Mutations in a minibinder against a DUF1493 family protein

The target is a DUF1493 family protein from Cytophagales, possibly a single domain of it.

Target sequence: MTVHERQELKEMIEYEIGGQIPENPIFFDDLGIGGDDCIELMHRIAVKYGIEMTSYSPRHYHETEQEAVMWPFVKVDRPFKEFDFNHLIDVIDQKRWYEPNPSA

Starting binder sequence: SQARKDAVVILSQFIKKAKKAKFSDEAISELEDLKKKAEKGIDPKEMALKGIEVMKRNLGLEGVTLDDIKRNAEETPVRNRIFREALIRILSQ

In silico complex, binder last:
């Protein structure tokens, strides 16, 4: 992915969430979105870049819509995985989702 | 100020949650008015605390304390870090 293409991706994400993101954001903590908004963002990215998403499981990375509504007034009892902007770029370059390294 | 930024983040998230949960137009408007006051710097911590009370009332969770909320934000692995940190900072003052 070129420097121009990376900037275009960043601007697309900022448009979708309605705000600026840091240079290497953690999905989804640094984006300030949760629940179905995360599903929609990943769907738009997958369509734009032609990514095979068969191995992507949203429940690994973010809360459900119901959990998003009730948290933090009600506890969420399960852990979430993370991925960063560089992982997303590599997924786009490969045209398929793959899980990030658990210790990286 | 940091309190102003944190209160705006918190109230923006409360408005999003309220819309998803289909709170009445009156409850959503109350949250929006609190956000506008926080944006102007009018007692931003108090505006965020009032937002918490609006959410608790409309979710039927009047028994949930500020300490419960802070603990849930500190201990829960939920990945909305910007909102989580803003909430923890506001509640730690």
């Amino acid at each position: 992915m070129t420097v121009h293409e990376r900037q275009e991706l960043k601007e697309m994400i900022e448009y979708e969430i309605g705000g600026q993101i840091p240079e290497n954001p953690i999905f989804f903590d640094d984006l300030g979105i949760g629940g179905d908004d995360c599903i929609e963002l990943m769907h738009r990215i997958a369509v734009k870049y032609g990514i095979e998403m068969t191995s992507y499981s949203p429940r690994h990375y973010h809360e459900t819509e119901q959990e998003a509504v009730m948290w933090p007034f009600v506890k969420v009892d399960r852990p979430f995985k993370e991925f960063d902007f560089n992982h997303l770029i590599d997924v786009i370059d490969q045209k398929r989702w793959y899980e990030p390294n658990p210790s990286a | 100020s940091q309190a102003r930024k944190d209160a705006v983040v918190i109230l923006s998230q409360f408005i999003k949650k309220a819309k998803k949960a289909k709170f009445s137009d009156e409850a959503i408007s109350e949250l929006e008015d609190l956000k506008k006051k926080a944006e102007k710097g009018i007692d931003p911590k108090e505006m965020a605390l009032k937002g918490i009370e609006v959410m608790k009332r409309n979710l039927g969770l009047e028994g949930v304390t500020l300490d419960d909320i802070k603990r849930n934000a500190e201990e829960t692995p939920v990945r909305n870090r910007i909102f989580r940190e803003a909430l923890i900072r506001i509640l730690s003052q």

All structures and binding effects described here are computed, and none is measured.

Tyrosine in place of Arg79, in a binder loop, is evaluated against the starting design as the reference, and the predicted effect on binding is neutral. Arginine lies against target Asp29 and Phe80 and forms a salt bridge with Glu82. Tyrosine instead meets target Glu63 and Trp71, with a backbone hydrogen bond to Asp29. The exchange appears even, and the reference stays.

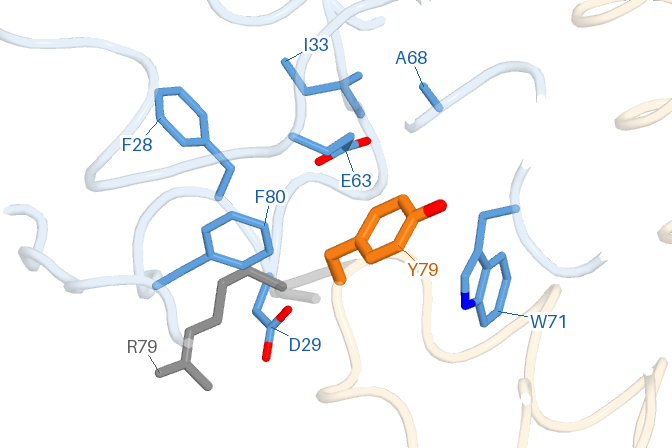
Tyrosine in place of binder Arg79 near target Asp29, Glu63, Trp71 and Phe80, with the old side chain gray, the new one orange and target residues blue. Only one of the repeated predictions is pictured each time, with dashes for its possible hydrogen bonds; the description keeps to bonds found in a majority of the models.

With serine in place of Arg84, in binder helix 5, the modelled interface is plausibly as stable as before. Arginine rests on target Trp71, which the short serine hardly reaches. Binder Leu61 and Val64 gain contacts with target Val74 and Phe73, respectively, perhaps offsetting the loss.

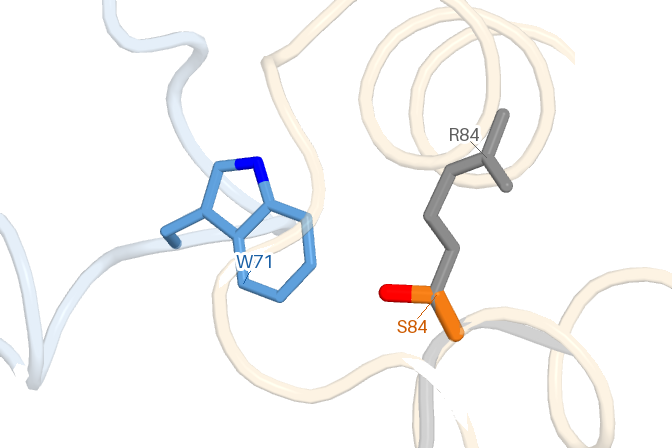
Serine in place of binder Arg84, beside target Trp71.

For tyrosine in place of Arg81, also in binder helix 5, the computed call is no difference. Arginine contacts target Asp29 and pairs with Asp30, whereas the uncharged tyrosine only grazes Asp29. The salt bridge seems dispensable in this reference.

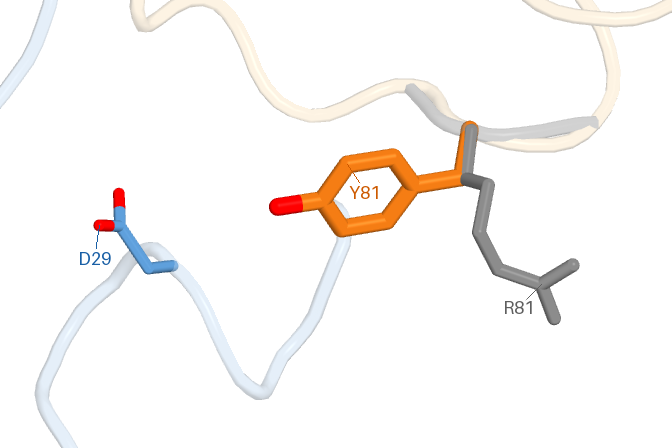
Tyrosine in place of binder Arg81, beside target Asp29.

Against the reference, tyrosine in place of Ala21 in binder helix 1 likely ties on predicted binding. Alanine scarcely reaches target Val69, while tyrosine lies against Val69 and Glu65 and hydrogen bonds to the Glu65 backbone. Other contacts shift both ways, with binder Lys20 leaving target Val69 and binder Leu87 reaching target Trp71, and no net benefit emerges.

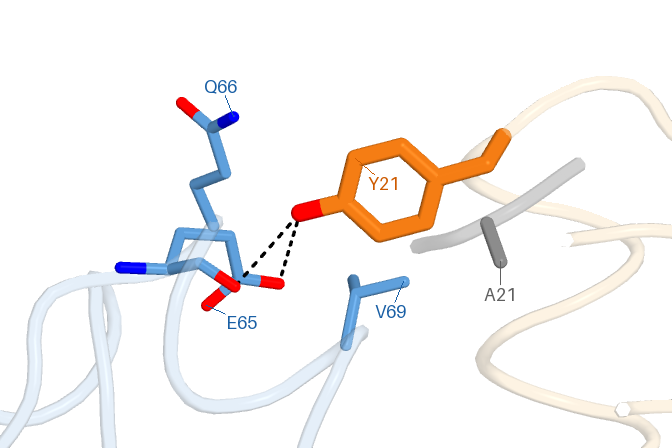
Tyrosine in place of binder Ala21, near target Glu65, Gln66 and Val69.

Comparing methionine in place of Asn72, in binder helix 4, with the reference gives a predicted tie. Asparagine touches target Pro72 and Lys75 and hydrogen bonds to the Pro72 backbone. Methionine loses that bond but extends the contact to target Phe73 and Val74, so added nonpolar surface may compensate.

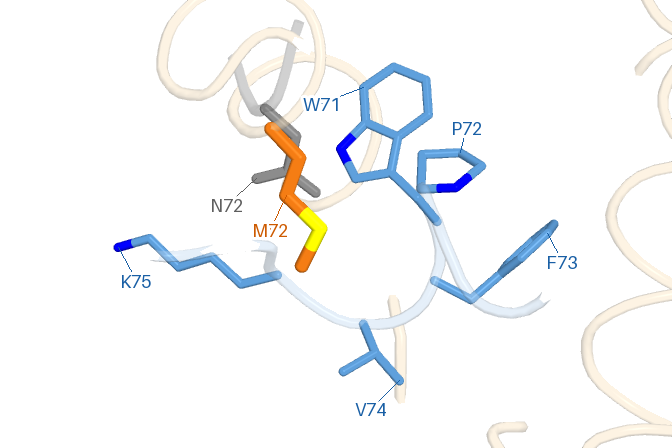
Methionine in place of binder Asn72, along the target loop from Trp71 to Lys75.

The mutant with leucine in place of Arg81 shows unchanged binding in the prediction. Like tyrosine, leucine gives up the salt bridge to target Asp30 and only brushes Asp29. Both results suggest that the starting design depends little on this charge.

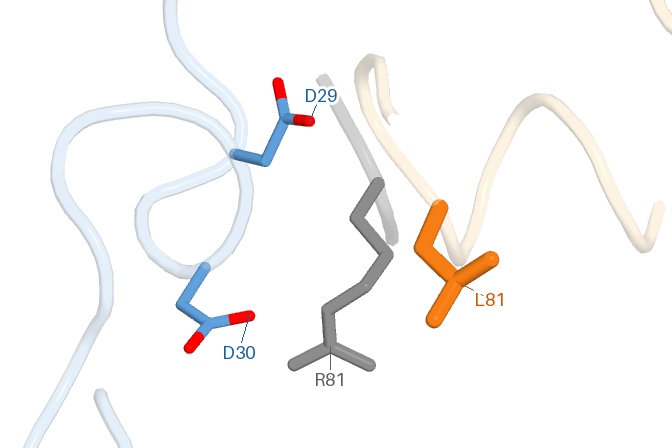
Leucine in place of binder Arg81, near target Asp29 and Asp30.

When leucine in place of Lys17 is evaluated, the predicted effect is neutral. From binder helix 1, lysine hydrogen bonds to the backbone of target Ala68 and Trp71 and leans on Val69. Leucine retains only the Val69 contact, which suits a nonpolar side chain and may be enough here.

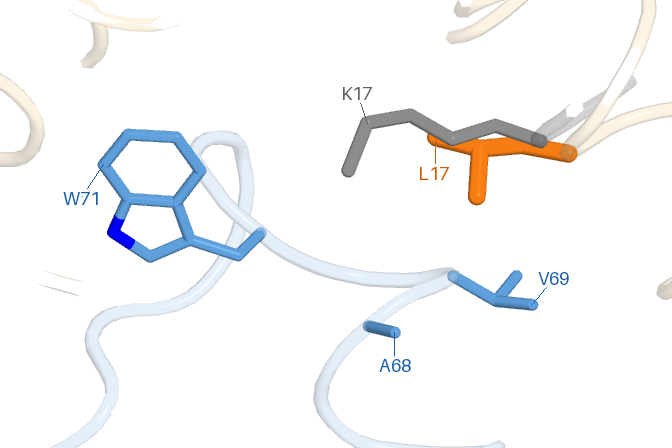
Leucine in place of binder Lys17, near target Ala68, Val69 and Trp71.

The computed interface with leucine in place of Arg84 is plausibly no more or less stable. Leucine sits against target Trp71 as arginine does. Since serine is also tolerated, this position seems to contribute little in the starting design.

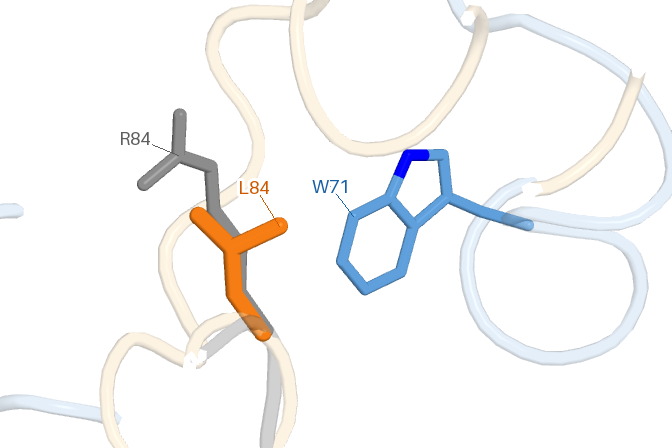
Leucine in place of binder Arg84, beside target Trp71.

The predicted call for glutamate in place of Ala3 is no difference. Neither residue makes a lasting contact with the target from this spot near the start of binder helix 1, so the added charge presumably has nothing to act on. The starting design remains the reference.

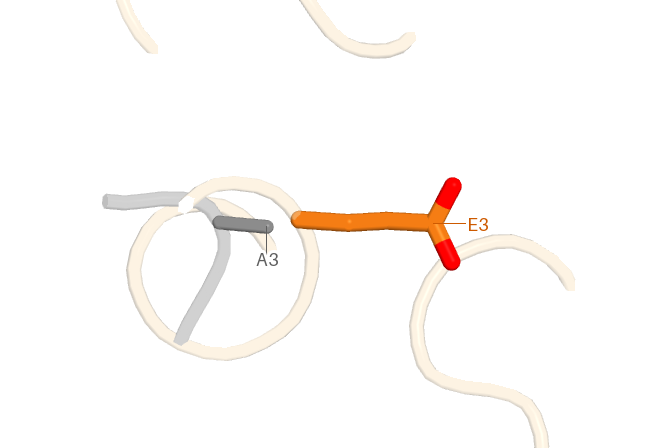
Glutamate in place of binder Ala3, with no target residue close enough to be drawn.

Against the reference, serine in place of Thr76 likely wins on predicted binding. This binder loop residue keeps its contact with target Trp71 but loses its hydrogen bond to it, while binder Arg84 gains a salt bridge with target Asp29. Removing the threonine methyl group may let the loop and the adjoining helix settle closer to the acidic target loop. This mutant becomes the reference.

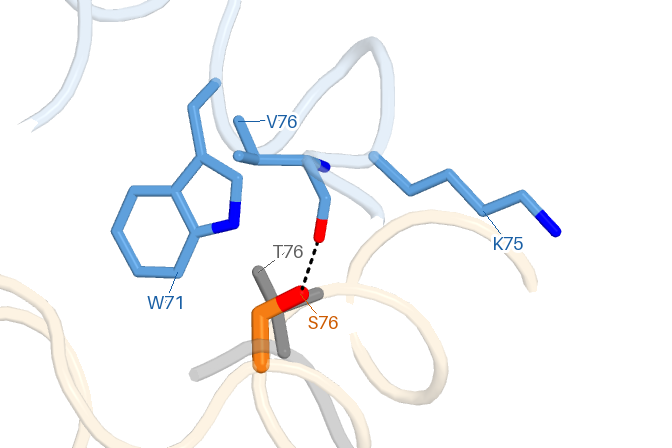
Serine in place of binder Thr76, near target Trp71, Lys75 and Val76.

Between tyrosine in place of Gln13 and the new reference, the computed advantage goes to the reference. Glutamine, in binder helix 1, lightly touches target Gly32. Tyrosine hydrogen bonds to the backbone of target Ala68, while binder Lys17 loses its bonds to Ala68 and Trp71 and pairs with target Glu65. Binder Arg84 also loses its bridge to target Asp29. Because leucine at position 17 is tolerated earlier, this last loss may matter more.

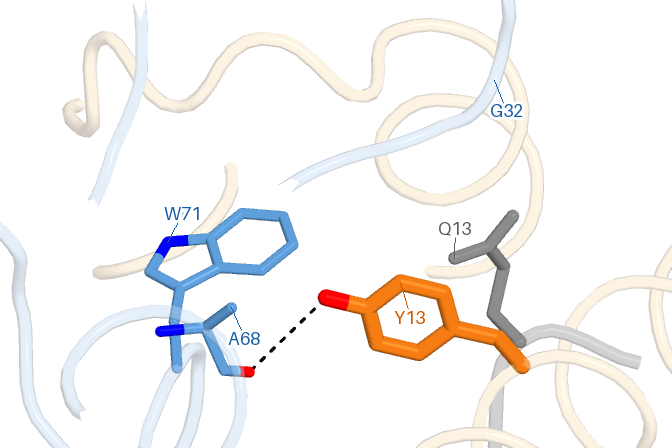
Tyrosine in place of binder Gln13, near target Gly32, Ala68 and Trp71.

The mutant with tyrosine in place of Arg81, now made alongside Ser76, shows poorer predicted binding. In this reference Arg81 has backbone hydrogen bonds with target Asp29 as well as the salt bridge to Asp30. Tyrosine merely rests against Asp29, and the bridge from binder Arg84 to that residue disappears too. A mutation that is neutral in the starting design probably costs more once there is a larger polar network to disrupt.

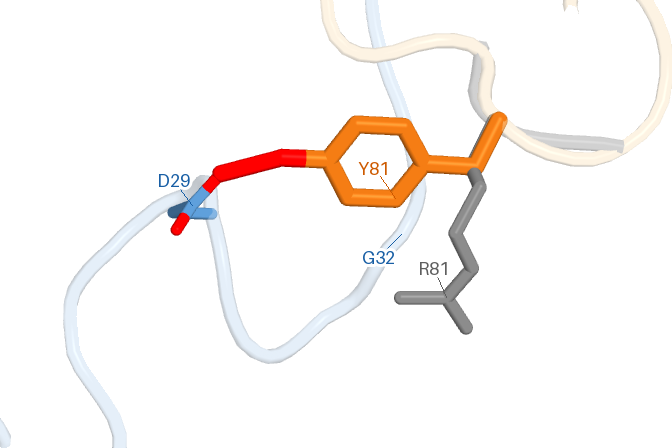
Tyrosine in place of binder Arg81, near target Asp29 and Gly32.

Tryptophan in place of Arg79 is evaluated, and the predicted effect is unfavorable. Arginine in this reference touches only target Phe80. Tryptophan keeps that contact, adds target Glu63, Trp71 and Val76, and makes a backbone hydrogen bond to Asp29. The contacts do not explain the decline, which shows that touching more of the target need not help.

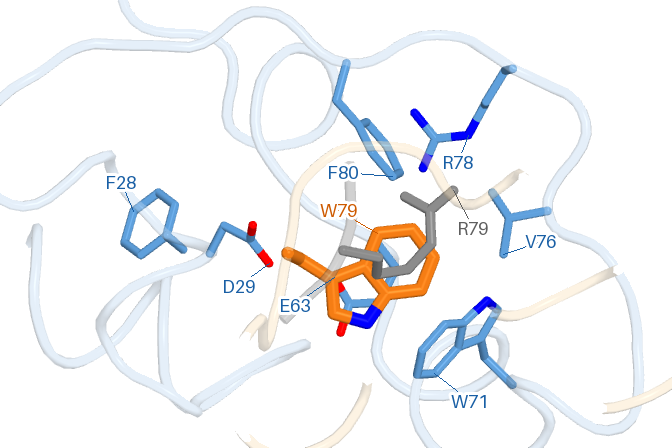
Tryptophan in place of binder Arg79, among target Asp29, Glu63, Trp71, Val76 and Phe80.

With leucine in place of Lys20, the modelled interface is plausibly less stable. From binder helix 1, lysine forms salt bridges with target Asp37 and Glu65 and hydrogen bonds to the Gly34 backbone. Leucine offers only nonpolar contact with target Glu65 and Val69, and binder Arg81 and Arg84 each lose a link to target Asp29. This acidic patch appears to need a positive partner.

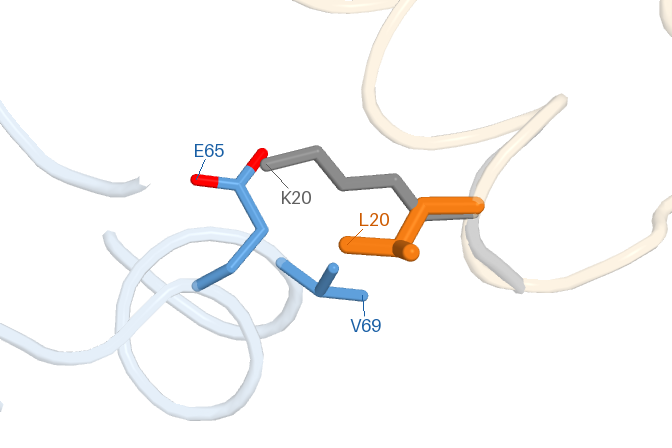
Leucine in place of binder Lys20, near target Glu65 and Val69.

For glutamate in place of Arg84, the computed call is worse. Contact with target Trp71 survives, but the salt bridge to Asp29 is gone, and binder Arg81 loses its bridge to target Asp30. A negative charge near these aspartates is probably repelled, and a new pairing of binder Arg79 with target Asp29 does not make up for it.

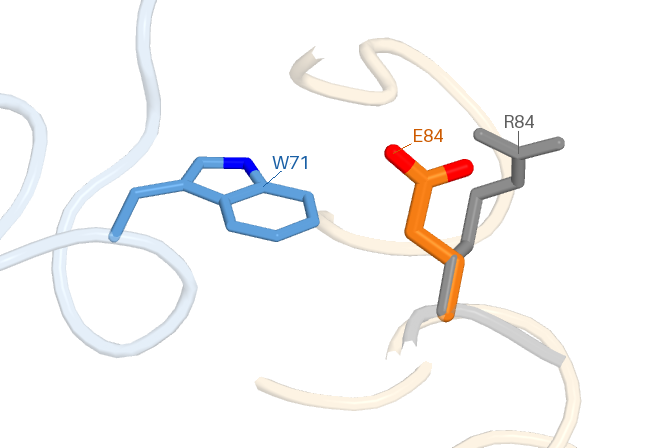
Glutamate in place of binder Arg84, beside target Trp71.

Against the reference, serine in place of Ala73 likely ties on predicted binding. Alanine, in binder helix 4, sits at the fringe of target Trp71 and Pro72. Serine makes firmer contact with Trp71, but its hydroxyl gains no hydrogen bond to the target. The mutation is not carried forward.

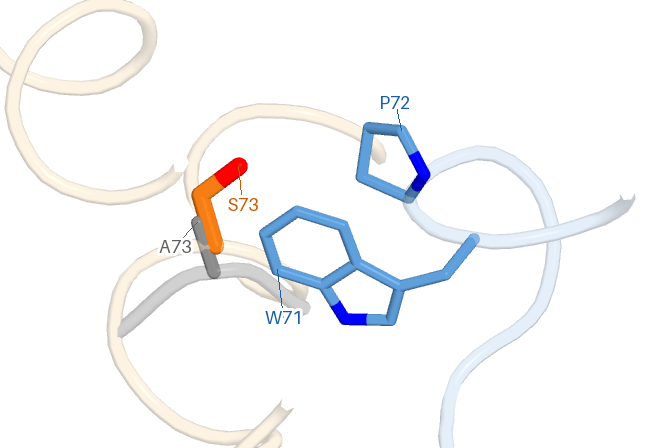
Serine in place of binder Ala73, near target Trp71 and Pro72.

Between glutamine in place of Arg84 and the reference, the predicted advantage lies with the reference. Glutamine preserves the contact with target Trp71 and loses only the salt bridge to Asp29. As glutamine is uncharged, losing the bridge seems costly even without repulsion. This also fits the tolerance of serine and leucine in the starting design, where the bridge is absent.

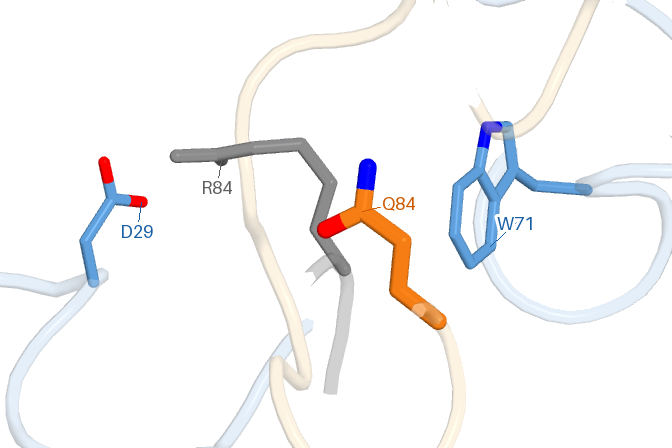
Glutamine in place of binder Arg84, near target Asp29 and Trp71.

The mutant with proline in place of Arg79 shows far better predicted binding. Where arginine touches only target Phe80, proline nestles against Phe28, Asp29 and Phe80, and binder Lys20 gains contact with target Ala68. The compact ring probably fits these aromatic residues well, and its restricted backbone may steady the binder loop in a way tyrosine and tryptophan cannot. This mutant, carrying Ser76 and Pro79, becomes the reference.

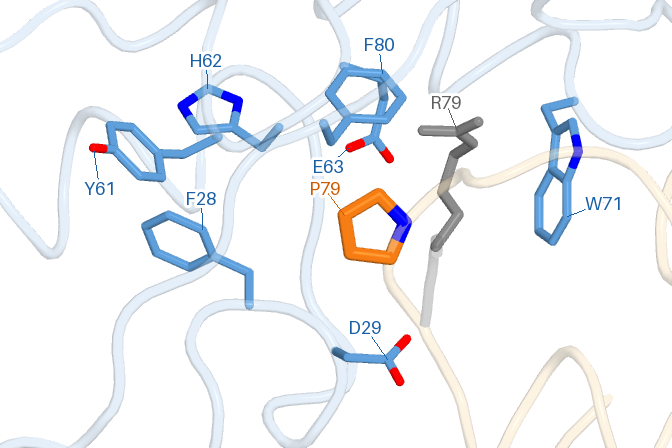
Proline in place of binder Arg79, near target Phe28, Asp29 and Phe80.

Leucine in place of Pro79 is evaluated, and the predicted effect is unfavorable. Leucine keeps target Asp29 and Phe80 but loses Phe28. Nearby, binder Ser76 loses a hydrogen bond to the backbone of target Val76, and binder Val78 leaves target Glu63. Nonpolar character alone seems insufficient, pointing to the shape and rigidity of proline. The reference stays.

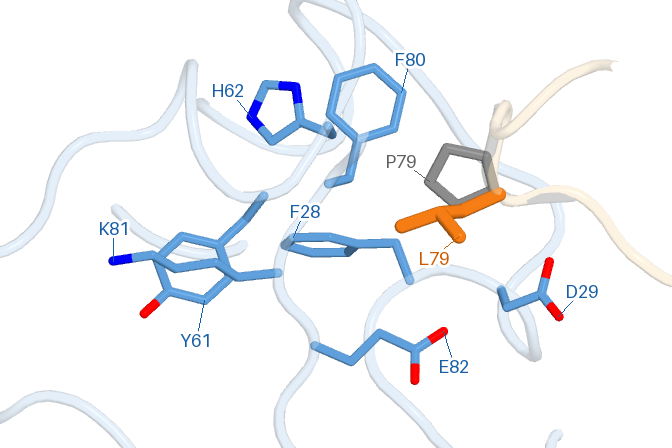
Leucine in place of binder Pro79, near target Phe28, Asp29 and Phe80.

The best design overall carries serine in place of Thr76 and proline in place of Arg79. It is predicted to bind far better than the starting design, with a confidently modelled interface.

Final binder sequence: SQARKDAVVILSQFIKKAKKAKFSDEAISELEDLKKKAEKGIDPKEMALKGIEVMKRNLGLEGVTLDDIKRNAEESPVPNRIFREALIRILSQ

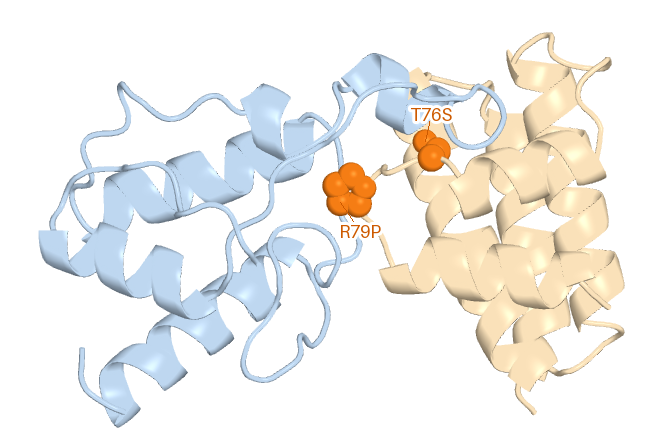
The whole final complex, with the target pale blue, the binder pale orange and the side chains that differ from the start as orange spheres.

Against this target, the predictions favor a largely nonpolar surface around the protruding residues from Met70 to Phe73. Binder Phe14, Met55, Leu59, Val64, Ile69 and the Lys56 side chain surround target Phe73, while Val78, Phe83 and Leu87 cover target Trp71 or Pro72. These contacts are seen in the model, but their importance is untested by mutation. In the binder loop, the predictions favor serine over threonine at position 76 and, most strongly, proline at position 79, facing target Phe28 and Phe80.

They also favor positive side chains opposite the target's acidic residues: binder Lys20 for Asp37 and Glu65 and, once Ser76 is present, Arg81 for Asp30 and Arg84 for Asp29. Binder positions 3, 17, 21, 72 and 73 each tolerate the one substitution tried, without gain. In the designs carrying Ser76, the predictions argue against removing or reversing those positive charges, against tyrosine at position 13, and against tryptophan or leucine where proline can occupy position 79.